The target was a transcriptional regulator of the XRE family from the Terrabacteria group, and the sequence used may represent just one domain of the protein. The binder was a helical miniprotein of 83 residues.

Target sequence: MVGDVEVDGERLRRLRRERALSQQGLKRIAGVAQSTISELESGKRSAKLRTVRILAEALGVEPKELMKQTRARSSQASRRGTAAEG

Starting binder sequence: MSPELRREAARYLRRQLRRAKRYLREHGTAESFFIGLVRLRRALARRGVPREEIRRYLRRVQRHVVGALRRGQDAAFERFLRE

Predicted structure:
């Protein structure tokens, strides 16, 4: 159902700050609303994959570097059974 | 990327780093450098550099510039530019 990905907000903030970019500066480079950047950094929302790709390109990293590290095995053994996805 | 184009990009990036360090002192941000990277991406694309090659090059630029901006590692950035 959800096309959104969970963003590692602390890593996003670190990558932005390492480049000495304000949130407004990152908005200017990536075209993503400043409020969205703030909320992603604070962990208050997820993002569409397209948004993650745009931010990653602006920061010069792979998109997966902005995503929360998923449990490699995934704890969704039972959850995967939701028919909505399959 | 041709050696000539790489040298041209390096000259541009040296200028942008100098400006960005001045900006950092004055405004506390270095966003001018990264705006300059957007322009460089476009210029390289107009020169026919494949998109993936541009992406790889600019990622390396960003990795090295973080060291120059945060830790004064300007010599390492310069070595990268001379490759």
């Amino acid at each position: 159902m959800v096309g959104d990905v969970e963003v590692d907000g602390e890593r996003l903030r670190r990558l932005r700050r390492e480049r000495a970019l304000s949130q407004q500066g990152l908005k200017r480079i990536a075209g993503v609303a400043q409020s969205t950047i703030s909320e992603l950094e604070s962990g208050k929302r997820s993002a569409k994959l397209r948004t993650v790709r745009i931010l990653a390109e602006a920061l010069g990293v792979e998109p997966k570097e902005l995503m929360k590290q998923t449990r490699a095995r995934s704890s969704q053994a039972s959850r995967r059974g939701t028919a909505a996805e399959g | 990327m041709s050696p000539e184009l790489r040298r041209e990009a390096a000259r541009y990036l040296r200028r942008q780093l100098r400006r960005a360090k001045r900006y950092l002192r004055e405004h506390g941000t270095a966003e001018s450098f990264f705006i300059g990277l957007v322009r460089l991406r476009r210029a390289l694309a107009r020169r026919g550099v494949p998109r993936e090659e541009i992406r790889r090059y600019l990622r390396r630029v960003q990795r090295h510039v973080v060291g120059a901006l945060r830790r004064g590692q300007d010599a390492a950035f310069e070595r990268f530019l001379r490759e």

The site on the target comprised the helical residues Glu18, Arg19, Gly25, Arg28, Ile29, Glu57, Ala58 and Leu59, together with the loop residues Ala20, Leu21, Ser22, Gly60, Val61 and Glu62. The binder approached it with its second and third helices and the loop preceding the second. Nothing was measured in the laboratory: every structure and every outcome was a computational prediction. Each candidate was built on, and compared with, the best design so far, termed the baseline.

## Candidate 1: L69N

Under L69N, predicted binding to the target was much worse. Leu69, in the binder's third helix, had only grazed target Arg19, and asparagine made no stable contact. The binder nevertheless shifted: its Ala30 lost a backbone hydrogen bond to target Ala20, and its Glu31 left Gly25 and Arg28 for Leu21 and the Ser22 backbone, while its Ile35 settled against Ile29. So marginal a contact hardly explained this, and the leucine may instead have supported the binder's own helix packing. The starting design remained the baseline.

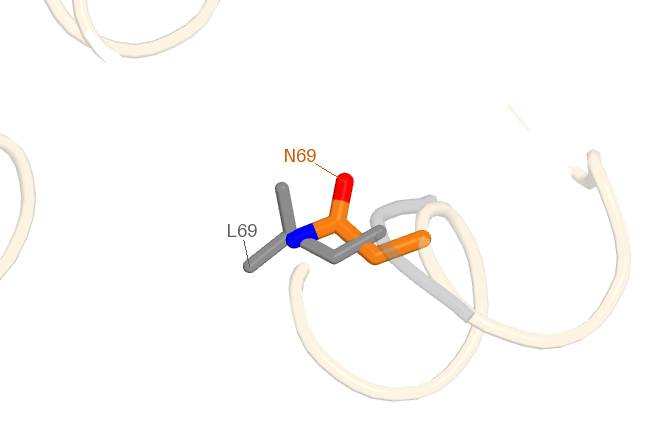
L69N with the old binder overlaid on the new pose, the old side chain gray and the new one orange; target residues, blue in these close-ups, are too distant to appear here. The close-ups each come from a single predicted structure, whose polar contacts are dashed; the discussion ignores those that don't recur across predictions.

## Candidate 2: R70G

The verdict on R70G was poorer predicted binding. Arg70, in the third helix, had rested against target Glu18, and glycine had no side chain to maintain that contact. Glycine also tends to destabilize helices, which may have added to the cost. The change was discarded.

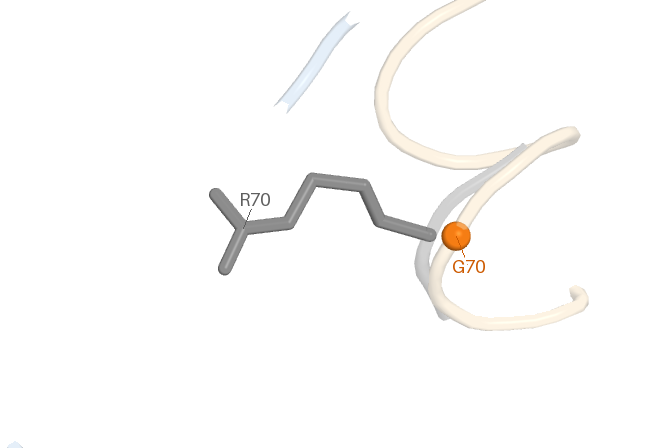
R70G with the old binder overlaid on the new pose, and no target residue near enough to be drawn.

## Candidate 3: F34D

As a result of F34D, predicted affinity fell sharply. Phe34, in the second helix, had packed against target Arg19, Leu21 and Ile29, and without it the binder could not be placed with confidence. The patch was largely nonpolar, and a short, charged aspartate would probably have covered it poorly while paying to shed its water. Phe34 was retained.

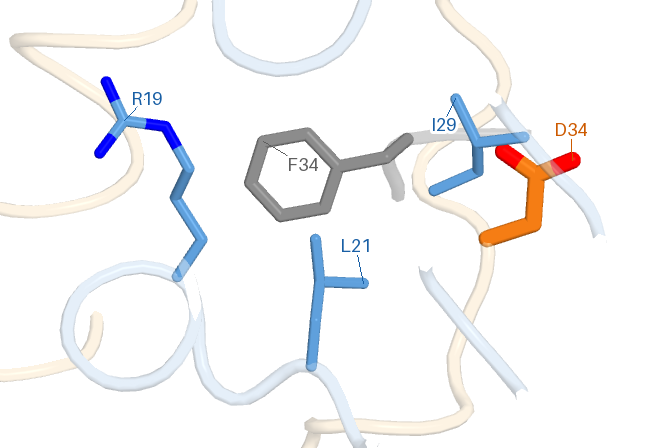
F34D superimposed on the earlier design's pose, beside target Arg19, Leu21 and Ile29.

## Candidate 4: E31Y/R59N

Under E31Y/R59N, modelled binding was far weaker, and no reliable pose emerged. Glu31, in the second helix, had hydrogen-bonded to target Ser22, packed on Gly25 and formed a salt bridge with Arg28. Arg59, in the third, had lain across Gly60 and Glu62, pairing with the charge of Glu62 and hydrogen-bonding to the Val61 backbone. Tyrosine may have been too bulky, and asparagine lacked arginine's reach and charge, but the two effects could not be separated. Neither change was kept.

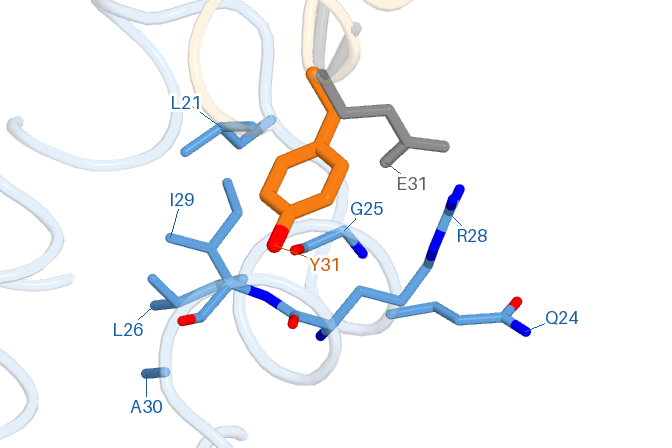
E31Y superimposed on the earlier design's pose, with target residues including Leu21, Gly25, Arg28 and Ile29.

## Candidate 5: Q62L/R70Q

For Q62L/R70Q, the result was much poorer predicted binding, with no dependable pose. Gln62, in the third helix, had hydrogen-bonded to target Arg19 and the Ala58 backbone while packing on Leu59. A leucine side chain can form no hydrogen bonds, which offered a plausible explanation, although the simultaneous replacement of Arg70 beside target Glu18 left the cause open. The baseline stood.

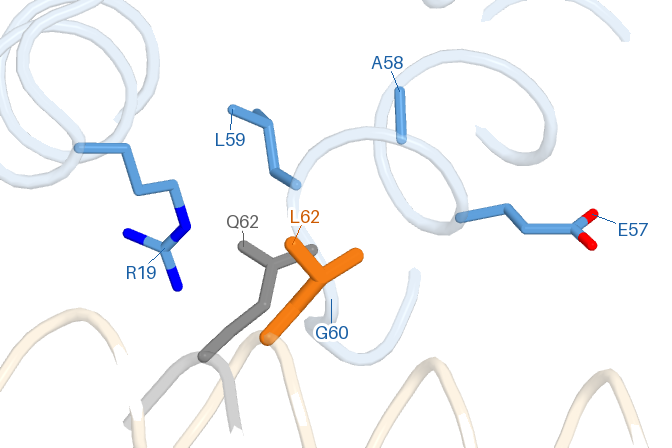
Q62L with target Arg19, Glu57, Ala58, Leu59 and Gly60.

## Candidate 6: A30N/R51L

As a result of A30N/R51L, computed affinity dropped steeply. The hydrogen bond from binder loop position 30 to target Ala20 survived, consistent with its involving only backbone atoms. In the third helix, Arg51 had formed a salt bridge with target Glu57, whereas leucine made no lasting contact. That was the visible loss, but an unfavorable effect of asparagine on the loop could not be excluded. Both changes were dropped.

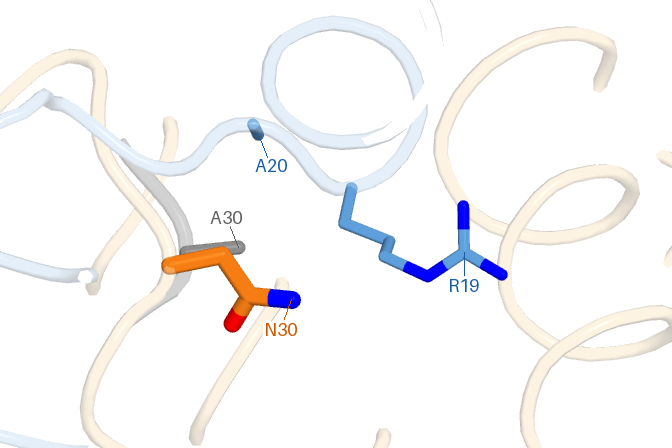
A30N next to target Arg19 and Ala20.

## Candidate 7: Y23Q/R70Q

Under Y23Q/R70Q, predicted binding was better. Position 23, in the binder's first helix, had no steady contact with the target as either tyrosine or glutamine, and Gln70 packed on target Glu18 as arginine had. These contacts did not explain the gain, and neither change could be credited alone. The result did show that position 70 could do without a positive charge, and it pointed toward Q62L as the damaging change in candidate 5. This candidate became the baseline.

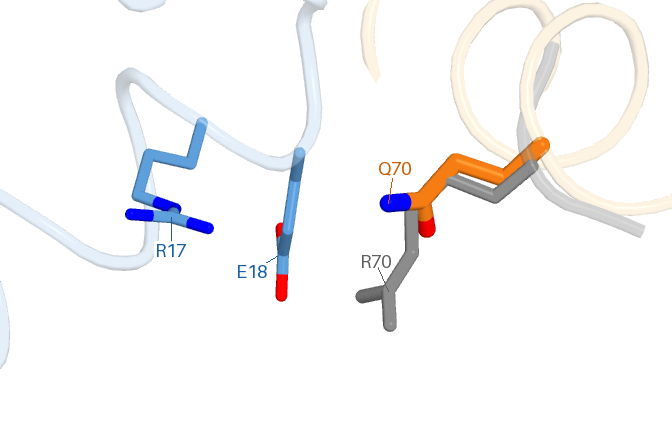
R70Q alongside target Arg17 and Glu18.

## Candidate 8: E31F

The outcome of E31F was far poorer predicted binding. Glu31 had packed on target Gly25 and paired with Arg28, whereas the phenylalanine variant could not be docked with confidence. Both aromatic residues tried here had now accompanied the loss of a clear pose, suggesting too little room for a ring against the target helix. The change was not adopted.

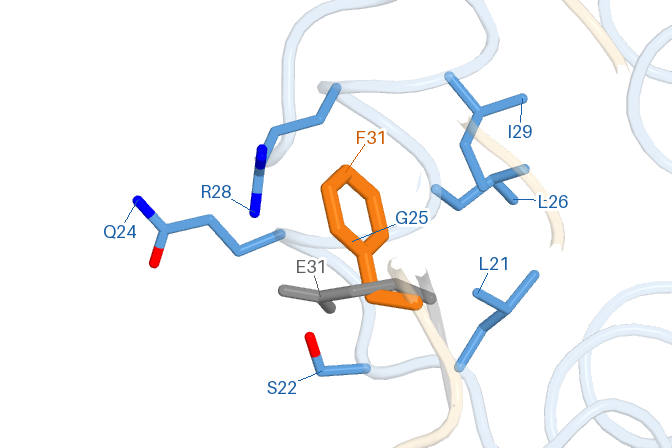
E31F superimposed on the earlier design's pose, with target residues including Leu21, Ser22, Gly25 and Arg28.

## Candidate 9: F34I/R41N

With F34I/R41N, predicted affinity decreased greatly. Ile34 still packed on target Leu21 and Ile29 but no longer reached Arg19. Further along the second helix, Asn41 lost the salt bridge that arginine had made with target Glu57, and binder Gln62 also lost its packing on target Gly60. Either the smaller hydrophobic side chain or the missing charge could have been responsible. The baseline was unchanged.

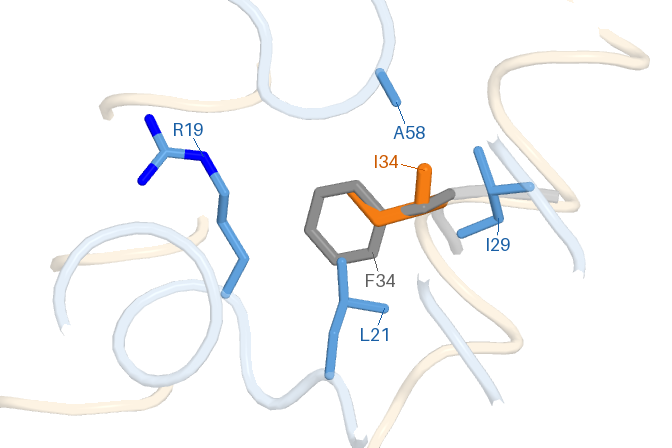
F34I among target Arg19, Leu21, Ile29 and Ala58.

## Candidate 10: A30N/Q62F

Under A30N/Q62F, binding was predicted to be much worse, and the model found no convincing placement. Phenylalanine could not reproduce the hydrogen bonds of Gln62 to target Arg19 and Ala58, and it brought more bulk toward Leu59 and Gly60. A30N had been compatible with a defined pose in candidate 6, which made Q62F the likelier cause without isolating it. Neither was carried forward.

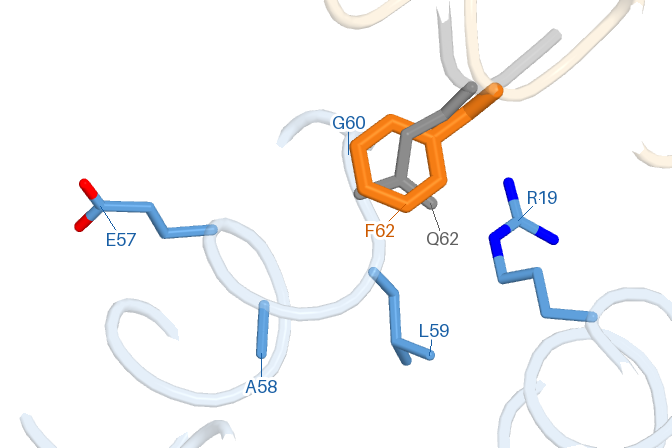
Q62F facing target Arg19, Glu57, Ala58, Leu59 and Gly60.

## Candidate 11: Q62Y

The verdict on Q62Y was much poorer computed binding. Tyrosine kept a hydrogen bond to the target's Ala58 backbone and packed on Ala58, Leu59 and Gly60, but the bond to Arg19 disappeared, as did the packing of binder Glu31 on target Gly25. Together with the leucine and phenylalanine variants, this suggested that the position needed glutamine's slender amide, which can both donate and accept hydrogen bonds. Gln62 stayed.

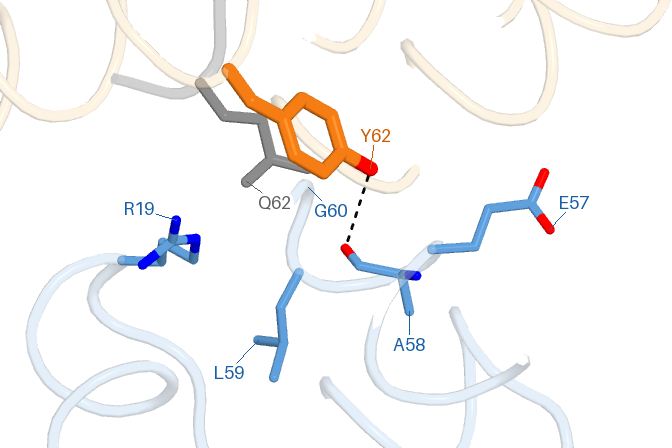
Q62Y with target Arg19 and the stretch from Glu57 to Gly60.

## Candidate 12: I35L

As a result of I35L, predicted affinity increased. In the baseline, Ile35 of the second helix only brushed target Arg28 and Ile29, whereas leucine packed against both. The two side chains are isomers, so shape was the probable explanation: leucine branches farther from the backbone, placing its bulk nearer the target, and it also suits helices well. I35L entered the baseline.

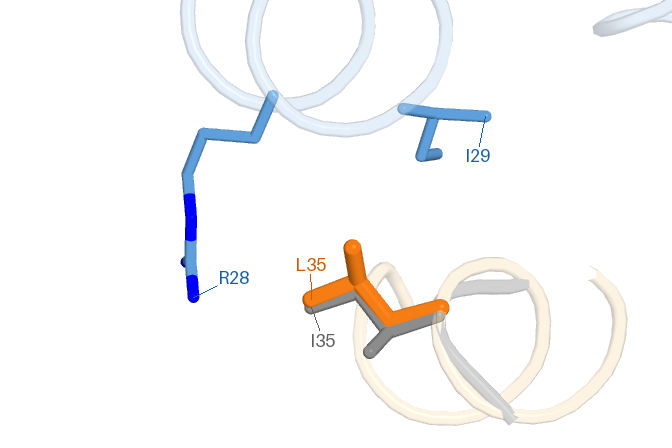
I35L with the old binder overlaid on the new pose, beside target Arg28 and Ile29.

## Candidate 13: E31T

Under E31T, modelled binding was better. Threonine gave up the salt bridge to target Arg28, but it kept the packing on Gly25 and added contact with Leu21. The charge pair was therefore dispensable, which strengthened the inference that the aromatic residues had suffered from their size. A compact side chain bearing a methyl group appeared to suit this shallow, partly nonpolar surface. E31T was carried forward.

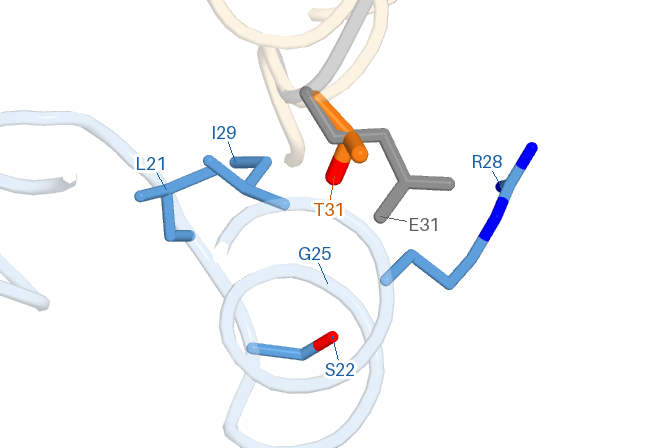
E31T with target Leu21, Ser22, Gly25, Arg28 and Ile29.

## Candidate 14: R41K

For R41K, predicted binding was essentially unaffected. Lysine preserved the salt bridge with target Glu57, though not the packing that arginine made against it. A long, positively charged side chain thus seemed sufficient, in keeping with the poor showing of the candidate carrying Asn41. With no clear gain, Arg41 was retained.

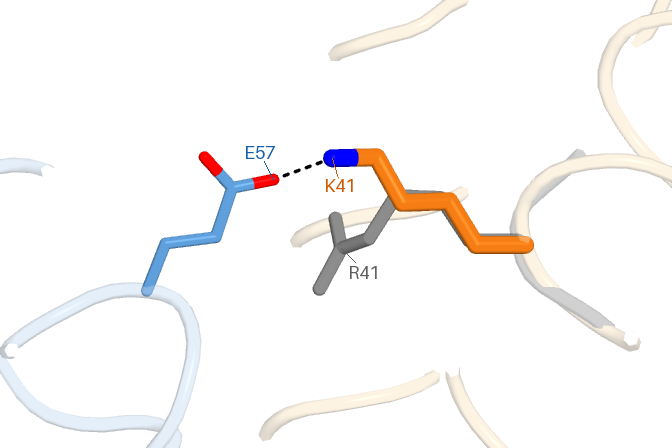
R41K opposite target Glu57.

## Candidate 15: V66Q

As a result of V66Q, predicted affinity declined sharply. Val66, in the third helix, had packed on target Glu18 and Arg19, and glutamine replaced this with a hydrogen bond to Glu18. Binder Gln62 lost its hold on Arg19 and Leu59, and binder Arg59 its bond to the Val61 backbone. New contacts from Thr31 to target Ile29 and from Gln62 to the Gly60 backbone did not compensate. The longer, polar side chain had apparently disturbed the seating of the helix, and Val66 was kept.

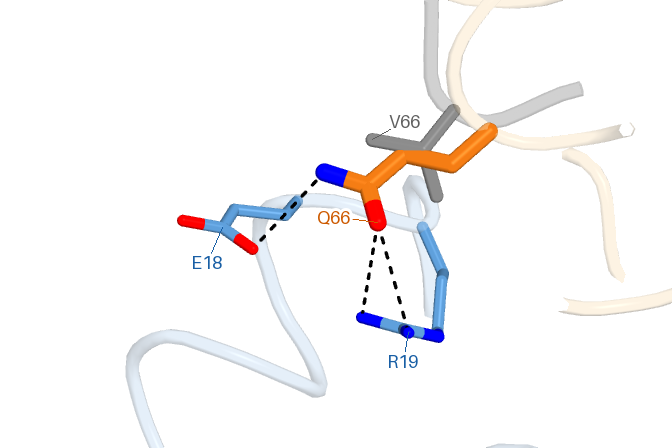
V66Q beside target Glu18 and Arg19.

## Candidate 16: T29Y/V66R

Under T29Y/V66R, predicted binding was far worse. In the binder's loop, Thr29 had scarcely reached target Ala20 and Ser22, whereas tyrosine packed on both and on Leu21. Arg66, however, gave up valine's packing and brought a positive charge close to target Arg19, and binder Gln62 again lost contact with Leu59. The resemblance to V66Q implicated position 66, although the effect of T29Y alone remained unknown. Neither change was adopted.

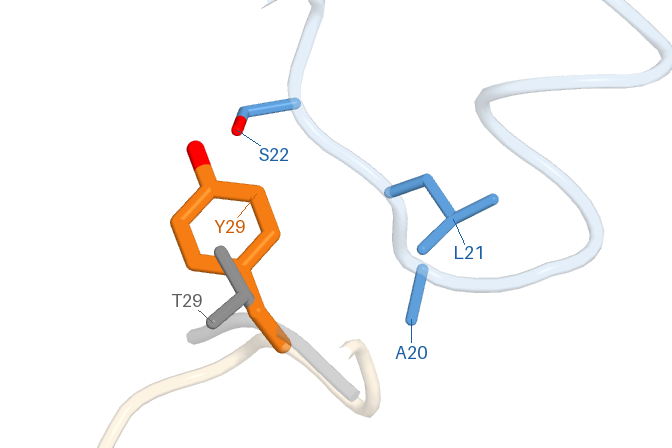
T29Y against target Ala20, Leu21 and Ser22.

## The resulting design and the target's preferences

The best design was candidate 13, which carried Y23Q/E31T/I35L/R70Q. It had a confidently modelled interface and was predicted to bind far better than the starting design.

Final binder sequence: MSPELRREAARYLRRQLRRAKRQLREHGTATSFFLGLVRLRRALARRGVPREEIRRYLRRVQRHVVGALQRGQDAAFERFLRE

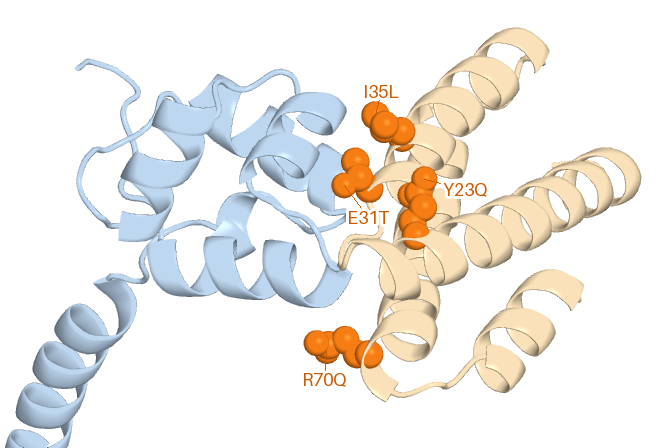
The final complex, with the target in pale blue, the binder in pale orange and the side chains that differ from the start as orange spheres.

On the binder's second helix, the predictions favored close nonpolar packing: a large hydrophobic Phe34 over target Arg19, Leu21 and Ile29, Leu35 against Arg28 and Ile29, and a compact Thr31 against Leu21 and Gly25. On the third, they favored the amide of Gln62 bridging target Arg19 and the Ala58 backbone, a small nonpolar Val66 on Glu18 and Arg19, and a side chain at position 70 long enough to reach Glu18. Leu69 was also preferred to asparagine, despite its scant contact.

Positive charges faced the target's acidic residues, with arginine or lysine serving at binder position 41 opposite Glu57. Binder Arg59 engaged Glu62 and the Val61 backbone, although it was never changed alone, and the backbone of binder Ala30 bonded to Ala20.

The predictions disfavored aromatic rings at binder position 31, aspartate at 34, hydrophobic or aromatic replacements at 62, long polar or positive side chains at 66, and glycine at 70. Overall, they favored side chains that fitted the surface closely while leaving the hydrogen bonds of Gln62 intact.